# Fitting a helical minibinder to a bacterial PBP domain-containing protein

A binder for this bacterial PBP domain-containing protein must cover a chemically mixed surface, where a helix, strands and loops place hydrophobic side chains beside polar ones and exposed backbone. Burying the former is generally rewarding, while burying the latter without hydrogen-bond partners is costly. All structures and binding effects described here are computed, and none has been measured.

Target sequence: MRVLLLTSGLLWATFGEAAELLVVASPQVPVEKISVKQLADIYALKKTQWSNAVPIVPVNREASSDERGRFSEAVFSMSAQELAELWNKLRFEGKSPPLTQISDHAVVGFVRSVPGAIGYISADQAPTGVKILLRLQ

Starting binder, 69 residues: SRIREIRKRFRAVMKELRKQYRRYRRSYRRSGGRGDEGEEDASNLAYLKRLMKARKKIHKKALKAAAAQ

Structure prediction before any mutation:
């Protein structure tokens, strides 16, 4: 009687395969949550100020990072390369693409210190001194 | 005081922005300003200059508002 067995593997796969991305923001950002559409508008440079008139400072991870690739897919349904081409187009229009940080630690440090900053990190630990506005799968 | 707090916060923000500016400038110099890394560093430096300018304007407004109280 063989009844089994590979069913436990399916359960494991649903819990541990991909860490969430946490969208983090400085404490001075006047909202507690945002939508994926609002996040897309921020990173496409369509929305440049928070409701309290503080400038939005979007932060990217570096172009080669898994975090940037997952962010691009989750928010824009684009590869990191396609999104970089969008920002290059916006640069020719006189706009500034998001700043780049090379680690989750650097993203959190920048977001904690700079009012209006927003970024994304892998959800390994809950960061301190920042807001979590959204969890991306 | 309120003005002292405004100045303290401004100095902390500018210290962080100047730290980031120095980081990207060192990276830019290592690449000679060339390639994808050089272009990304140049973009970050330009943005940091604009951001520091914008923060100075916000700071002046905050000081003016506090002095009018």
């Amino acid at each position: 009687m063989r009844v089994l067995l590979l069913t436990s593997g399916l359960l494991w796969a649903t819990f541990g395969e991909a860490a969430e991305l946490l969208v983090v923001a400085s404490p001075q950002v006047p909202v507690e949550k945002i939508s994926v559409k609002q996040l897309a508008d921020i990173y496409a440079l369509k929305k440049t100020q928070w409701s309290n008139a503080v400038p939005i400072v979007p932060v990217n991870r570096e172009a080669s990072s898994d975090e940037r690739g997952r962010f691009s897919e989750a928010v824009f349904s684009m590869s990191a390369q396609e999104l970089a081409e969008l920002w290059n187009k916006l640069r020719f229009e006189g706009k500034s693409p998001p700043l780049t940080q090379i680690s989750d630690h650097a993203v959190v440090g920048f977001v904690r210190s700079v009012p209006g900053a927003i970024g994304y990190i892998s959800a390994d630990q809950a960061p301190t001194g920042v807001k979590i506005l959204l969890r991306l799968q | 005081s309120r003005i002292r707090e405004i100045r303290k916060r401004f100095r902390a923000v500018m210290k962080e922005l100047r730290k980031q500016y120095r980081r990207y400038r060192r990276s830019y110099r290592r690449s000679g300003g060339r390639g994808d890394e050089g272009e990304e560093d140049a973009s970050n430096l330009a943005y940091l200059k604009r951001l520091m300018k914008a923060r100075k304007k916000i700071h002046k407004k905050a000081l003016k508002a506090a002095a009018a109280q």

Initially, the binder's first helix runs past target Pro115, Ser113 and Phe110 to Gln101 and Thr100. Its second helix meets target Thr100, Leu99, Ser96, Val57 and Pro115. Each step mutates the best binder so far, the incumbent, and is judged against it.

## The loops beside the second helix

The first step, arginine 50 to tyrosine, is predicted to weaken binding. Binder Arg50 hydrogen-bonds to Ser96 in a target loop, whereas the variant cannot be placed reliably on the target. A rigid aromatic ring may suit this polar spot poorly.

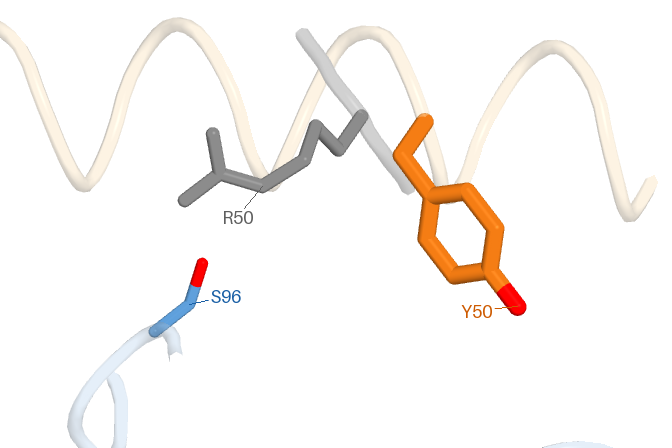
Arginine 50 to tyrosine near target Ser96, with the old side chain gray, the new one orange and target residues blue. Here and below, any dashes link polar atoms that lie close in one sampled model; a bond that most other predictions lack is treated as absent in the text.

Arginine 50 to leucine also scores below the incumbent. Leucine offers target Ser96 no polar group, but with the binding geometry again uncertain, the missing hydrogen bond cannot be singled out as the cause.

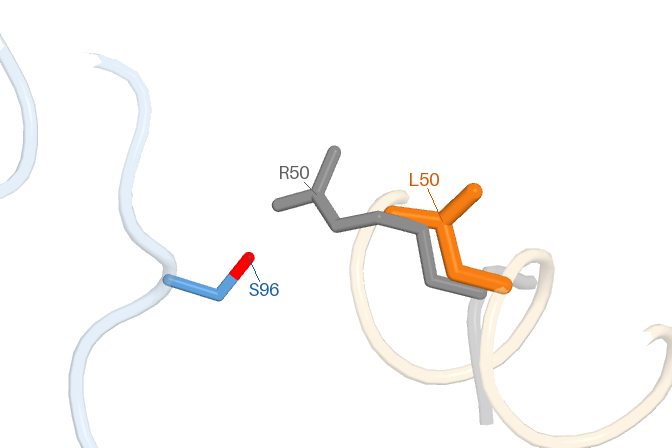
Arginine 50 to leucine near target Ser96.

Further along the helix, arginine 55 to valine is computed to be unfavorable. The arginine hydrogen-bonds to the backbone of target Pro115. No dependable complex emerges for valine, which may be too short to reach that loop and is also a poor helix former.

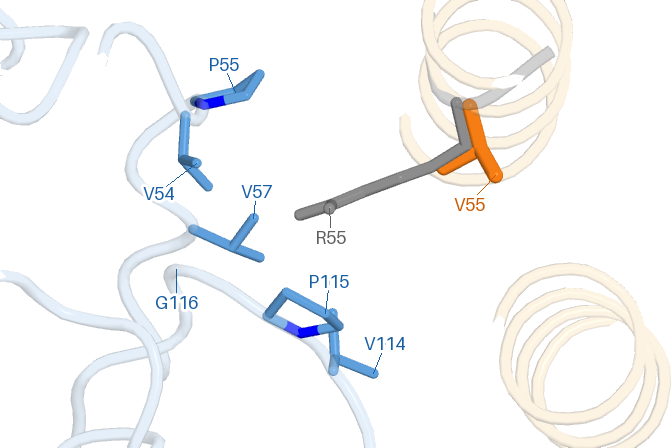
Arginine 55 to valine, laid onto the earlier design's pose, near target Val57, Val114 and Pro115.

## The Leu99 strand and the Phe110 helix

Tyrosine 24 to phenylalanine, in the first helix, is predicted to strengthen binding and gives a new incumbent. The tyrosine lies against target Thr100 and hydrogen-bonds to its backbone; the phenylalanine rests on target Leu99 instead. A nonpolar ring plausibly suits that leucine, although binder Tyr47 loses contact with target Val57.

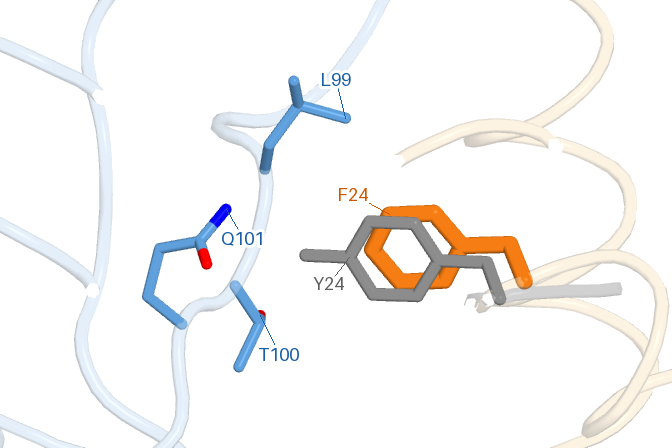
Tyrosine 24 to phenylalanine beside target Leu99, Thr100 and Gln101.

Tyrosine 47 to valine, in the second helix, scores below this incumbent. Both side chains touch target Ser96 and Leu99, so their partners do not explain the difference, though valine presumably covers less surface. Binder Ser43 also parts from target Arg91.

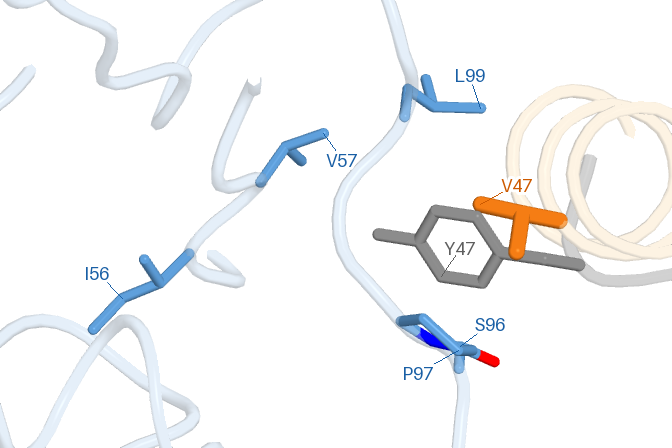
Tyrosine 47 to valine near target Val57, Ser96 and Leu99.

With glutamate 16 to phenylalanine, in the first helix, the design scores far above the incumbent and replaces it. The glutamate sits against target Phe110, Ser113 and Val114; the ring keeps these neighbors and adds Gly109. Glycine leaves room on a helix surface, and filling this largely nonpolar patch with a ring instead of a charge probably explains the gain.

Elsewhere, binder Glu40 gains contact with target Glu62 and Thr100, and binder Asn44 bonds to the Thr100 backbone, while binder Phe24 leaves target Leu99.

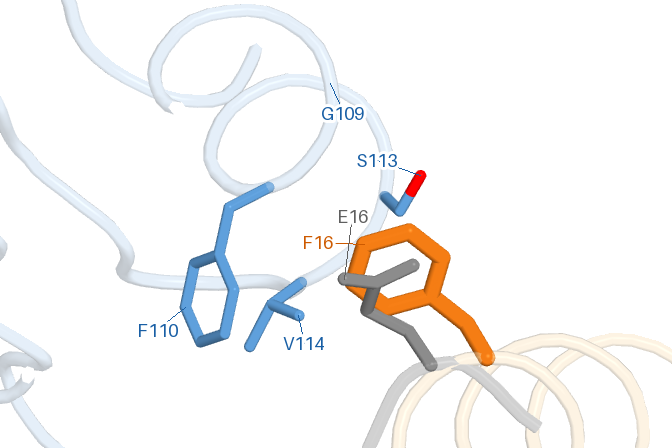
Glutamate 16 to phenylalanine against target Gly109, Phe110, Ser113 and Val114.

The next step combines glutamine 20 to glutamate, glutamate 37 to arginine and alanine 46 to glutamate. It is computed to be favorable, and all three are carried forward. Binder Glu20, like the glutamine, hydrogen-bonds to target Gln101 and leans on Phe110. Binder Arg37 only grazes target Glu62 and Ile102, and position 46 has no lasting partner before or after. These small changes neither explain the gain nor assign it to one mutation.

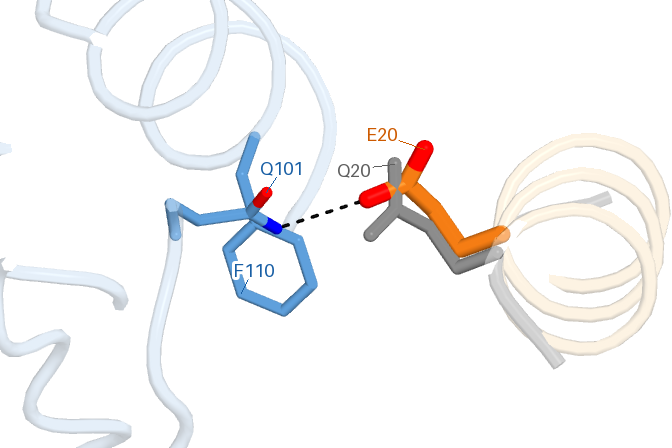
Glutamine 20 to glutamate beside target Gln101 and Phe110.

## Pro115 and the central surface

Arginine 55 to methionine leaves predicted binding about unchanged, so the incumbent stays. By now the arginine both lies against target Pro115 and bonds to its backbone, and methionine keeps only the packing. Taken with the earlier valine, this suggests that reach matters more than charge.

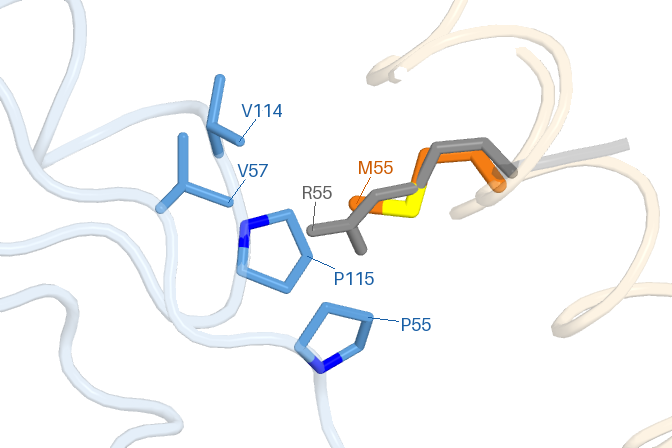
Arginine 55 to methionine near target Pro55, Val57, Val114 and Pro115.

Together, phenylalanine 16 to leucine, glutamate 20 to methionine and leucine 51 to methionine are predicted to weaken binding greatly. Binder Leu16 merely brushes the patch the ring covered, and binder Met20 trades the bond to target Gln101 for contact with Leu99. Binder Met51 reaches beyond target Val57 to Phe110 and Val114, and salt bridges form to target Arg68 and Arg91.

However, binder Val13, Leu17 and Arg23 all lose target contacts. The first helix seems to loosen, though no single mutation can be blamed.

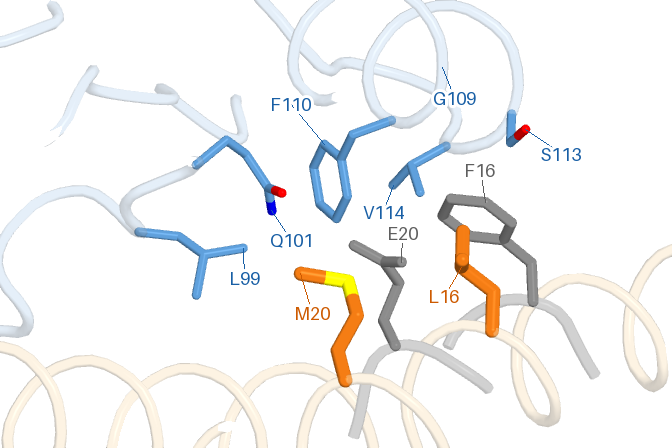
Phenylalanine 16 to leucine and glutamate 20 to methionine near target Leu99, Gln101, Phe110 and Val114.

Glutamate 20 to lysine scores below the incumbent. Lysine still hydrogen-bonds to target Gln101 but leaves Phe110, and binder Arg23 loses its own bond to Gln101. A positive charge one helical turn from that arginine may displace it, whereas glutamate could steady it.

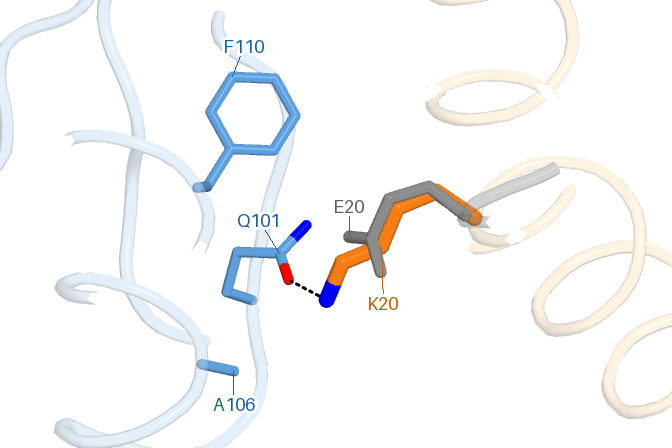
Glutamate 20 to lysine near target Gln101, Ala106 and Phe110.

## The strand edge and its neighboring loops

Asparagine 44 to glutamine is computed to be highly unfavorable. The asparagine fits against target Leu99 and Thr100 and bonds to the Thr100 backbone. Glutamine keeps that bond and adds one to the backbone of target Pro98, but no longer nestles against Thr100.

Binder Leu17 also loses target Phe110, and binder Glu40 moves from target Glu62 and Ala63 to Thr100. The extra methylene may shift the whole binder, at a cost that new hydrogen bonds cannot repay.

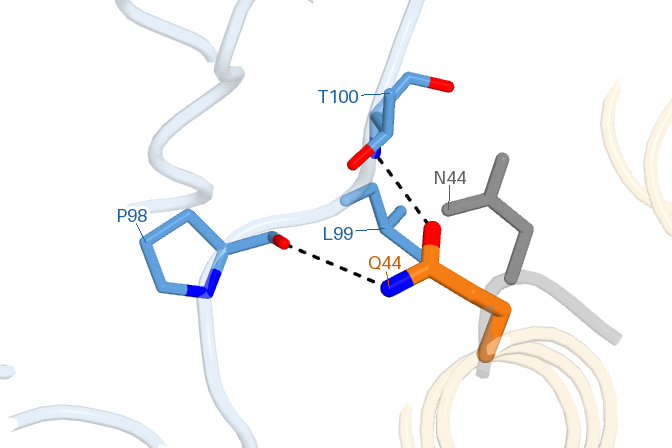
Asparagine 44 to glutamine along target Pro98, Leu99 and Thr100.

A step joining glutamate 40 to aspartate, tyrosine 47 to phenylalanine and leucine 48 to phenylalanine is predicted to weaken binding. The shorter Asp40 leaves target Glu62 and Ala63 for Thr100. Binder Phe47 keeps target Val57 and Leu99 but gives up Ser96 and Pro97. Binder Phe48 extends beyond target Leu99 to Phe110, which binder Glu20 stops touching. Lost loop contacts or crowding could be responsible; the mutations are not separated.

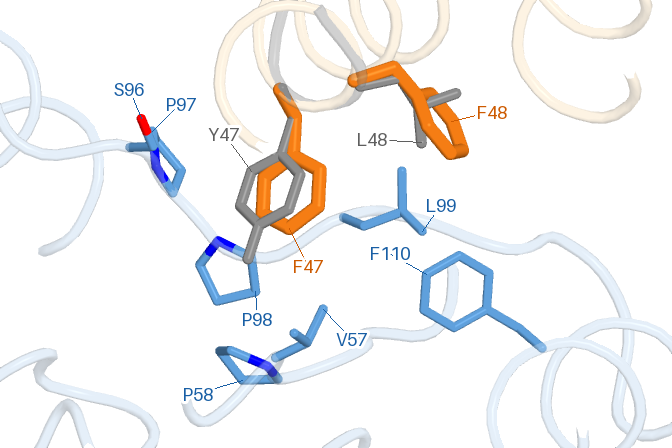
Tyrosine 47 to phenylalanine and leucine 48 to phenylalanine near target Val57, Ser96, Leu99 and Phe110.

Glutamate 40 to arginine scores level with the incumbent, which is retained. Contact with target Glu62 and a bond to the Ala63 backbone give way to packing against target Thr100 and Ile102. This position apparently accepts a long side chain of either charge.

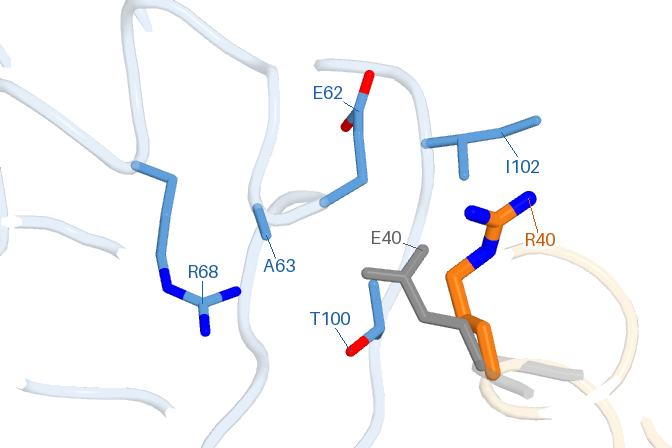
Glutamate 40 to arginine among target Glu62, Ala63, Thr100 and Ile102.

Arginine 50 to threonine is computed to be roughly neutral and is not adopted. Threonine forms no persistent target contact, so the arginine's bond to target Ser96 appears dispensable in this incumbent.

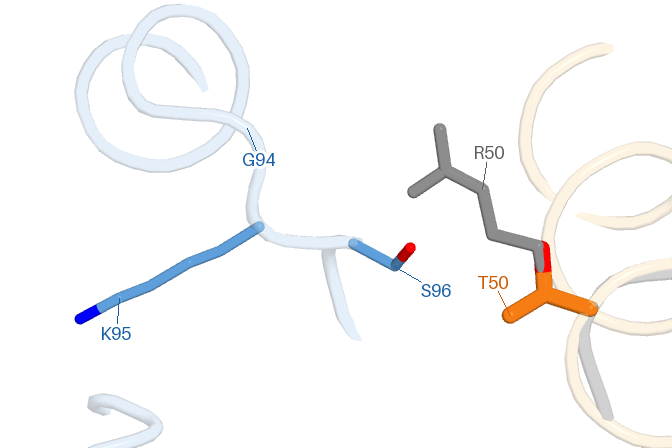
Arginine 50 to threonine near target Gly94, Lys95 and Ser96.

## Around Phe110 and Ser96

The combination of phenylalanine 16 to tyrosine, asparagine 44 to leucine and leucine 48 to lysine scores far below the incumbent. The variant yields no trustworthy complex, but each mutation carries a chemical risk. Tyrosine brings a hydroxyl to the target's Phe110 patch, leucine cannot bond to the Thr100 backbone, and lysine puts a charge where the binder touched target Leu99. Their individual shares are unknown.

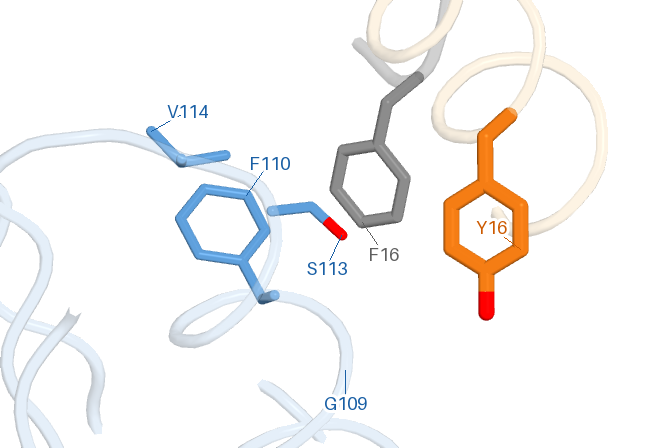
Phenylalanine 16 to tyrosine, laid onto the earlier design's pose, near target Gly109, Phe110, Ser113 and Val114.

Glutamate 20 to leucine is predicted to weaken binding. Leucine preserves the contact with target Phe110 but cannot hydrogen-bond to Gln101, and binder Leu17 slips off Phe110. Considered with lysine, this suggests that position 20 needs to serve both target residues.

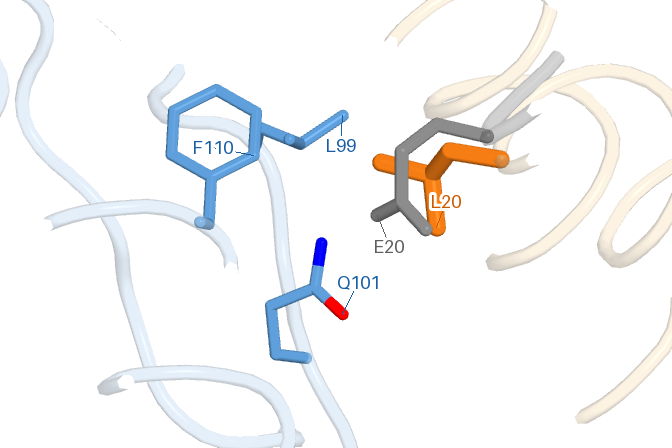
Glutamate 20 to leucine near target Leu99, Gln101 and Phe110.

Arginine 50 to glutamine makes no appreciable predicted difference, and the arginine stays. Like threonine, glutamine drops the bond to target Ser96 without finding another partner. Polarity may be all this position needs, although tyrosine and leucine were tried in the starting design, which limits the comparison.

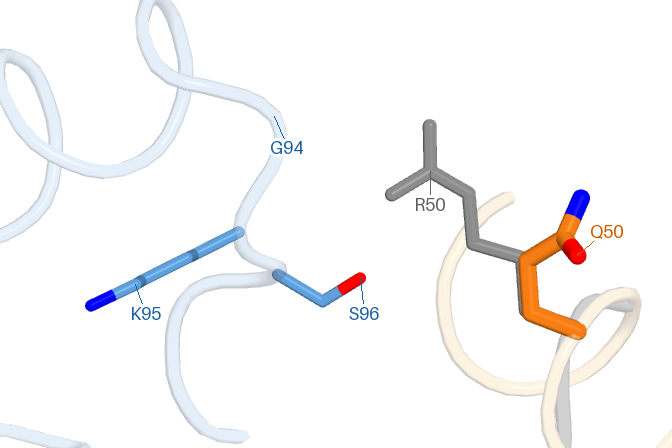
Arginine 50 to glutamine near target Gly94, Lys95 and Ser96.

Phenylalanine 16 to tryptophan is computed to be unfavorable. The indole touches the same target residues, Gly109, Phe110, Ser113 and Val114, and even adds a hydrogen bond to Ser113. The contacts do not account for the loss; the larger ring may simply fit less well.

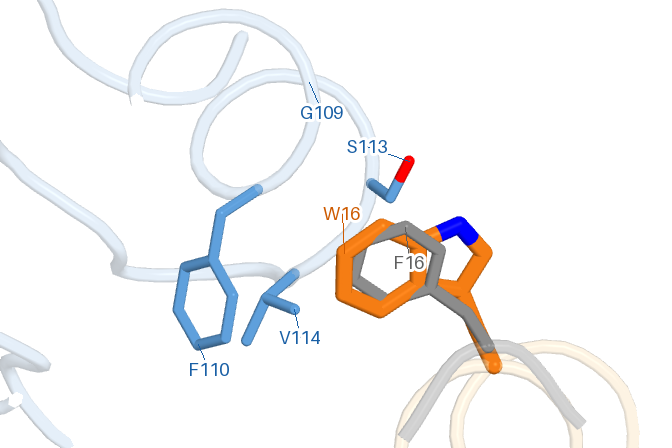
Phenylalanine 16 to tryptophan against target Gly109, Phe110, Ser113 and Val114.

Reverting phenylalanine 16 to glutamate scores below the incumbent. Of the ring's target partners, only Ser113 remains, and a new contact between binder Leu17 and target Val114 evidently does not compensate. This supports the view that the patch prefers a nonpolar ring.

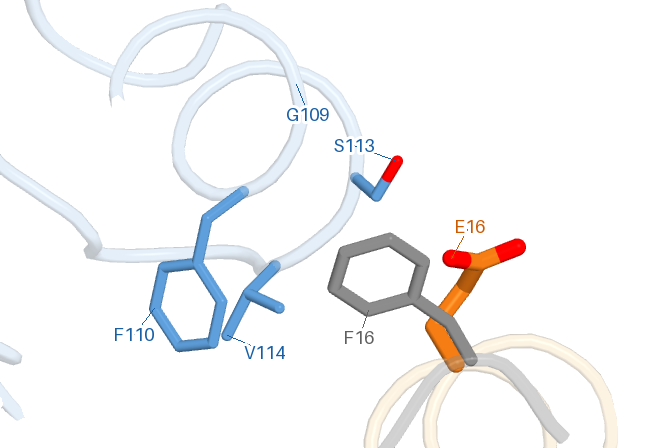
Phenylalanine 16 to glutamate near target Gly109, Phe110, Ser113 and Val114.

## The interface as a whole

The best design comes from the seventh step and carries Phe16, Glu20, Phe24, Arg37 and Glu46. It is predicted to bind far more strongly than the starting binder, with a confidently modelled interface.

Final binder: SRIREIRKRFRAVMKFLRKEYRRFRRSYRRSGGRGDRGEEDASNLEYLKRLMKARKKIHKKALKAAAAQ

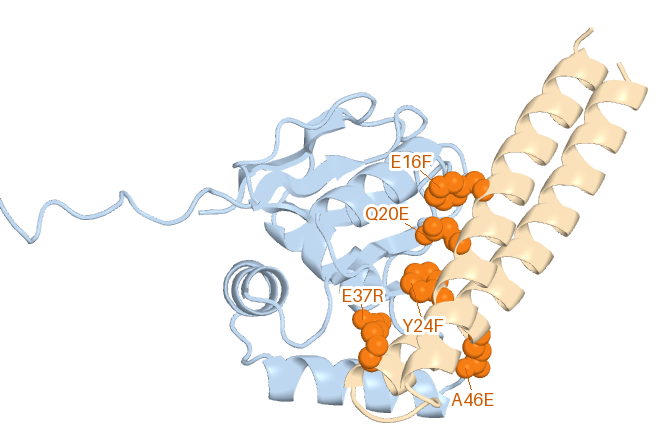
The final complex, with the target pale blue, the binder pale orange and the side chains that differ from the start as orange spheres.

The predictions favor, above all, phenylalanine at binder position 16, covering target Gly109, Phe110, Ser113 and Val114. Binder Val13, Leu17, Leu48 and Leu51 supply further nonpolar contact with target Pro115, Phe110, Leu99 and Val57, respectively, though none is tested alone. Tyrosine at 47 spans target Val57, Ser96, Pro97 and Leu99, and phenylalanine is preferred to tyrosine at 24, despite making no steady contact in the final model.

The favored polar contacts are binder Glu20 and Arg23 to target Gln101, and the short amide of binder Asn44 to the target Thr100 backbone. Binder position 55 seems to need length to reach target Pro115, while 40 tolerates either charge and 50 accepts several polar residues.

The predictions argue against glutamate or tryptophan at 16, lysine or leucine at 20, glutamine at 44, valine at 47 or 55, and tyrosine or leucine at 50. Throughout, they favor a close fit over an additional hydrogen bond.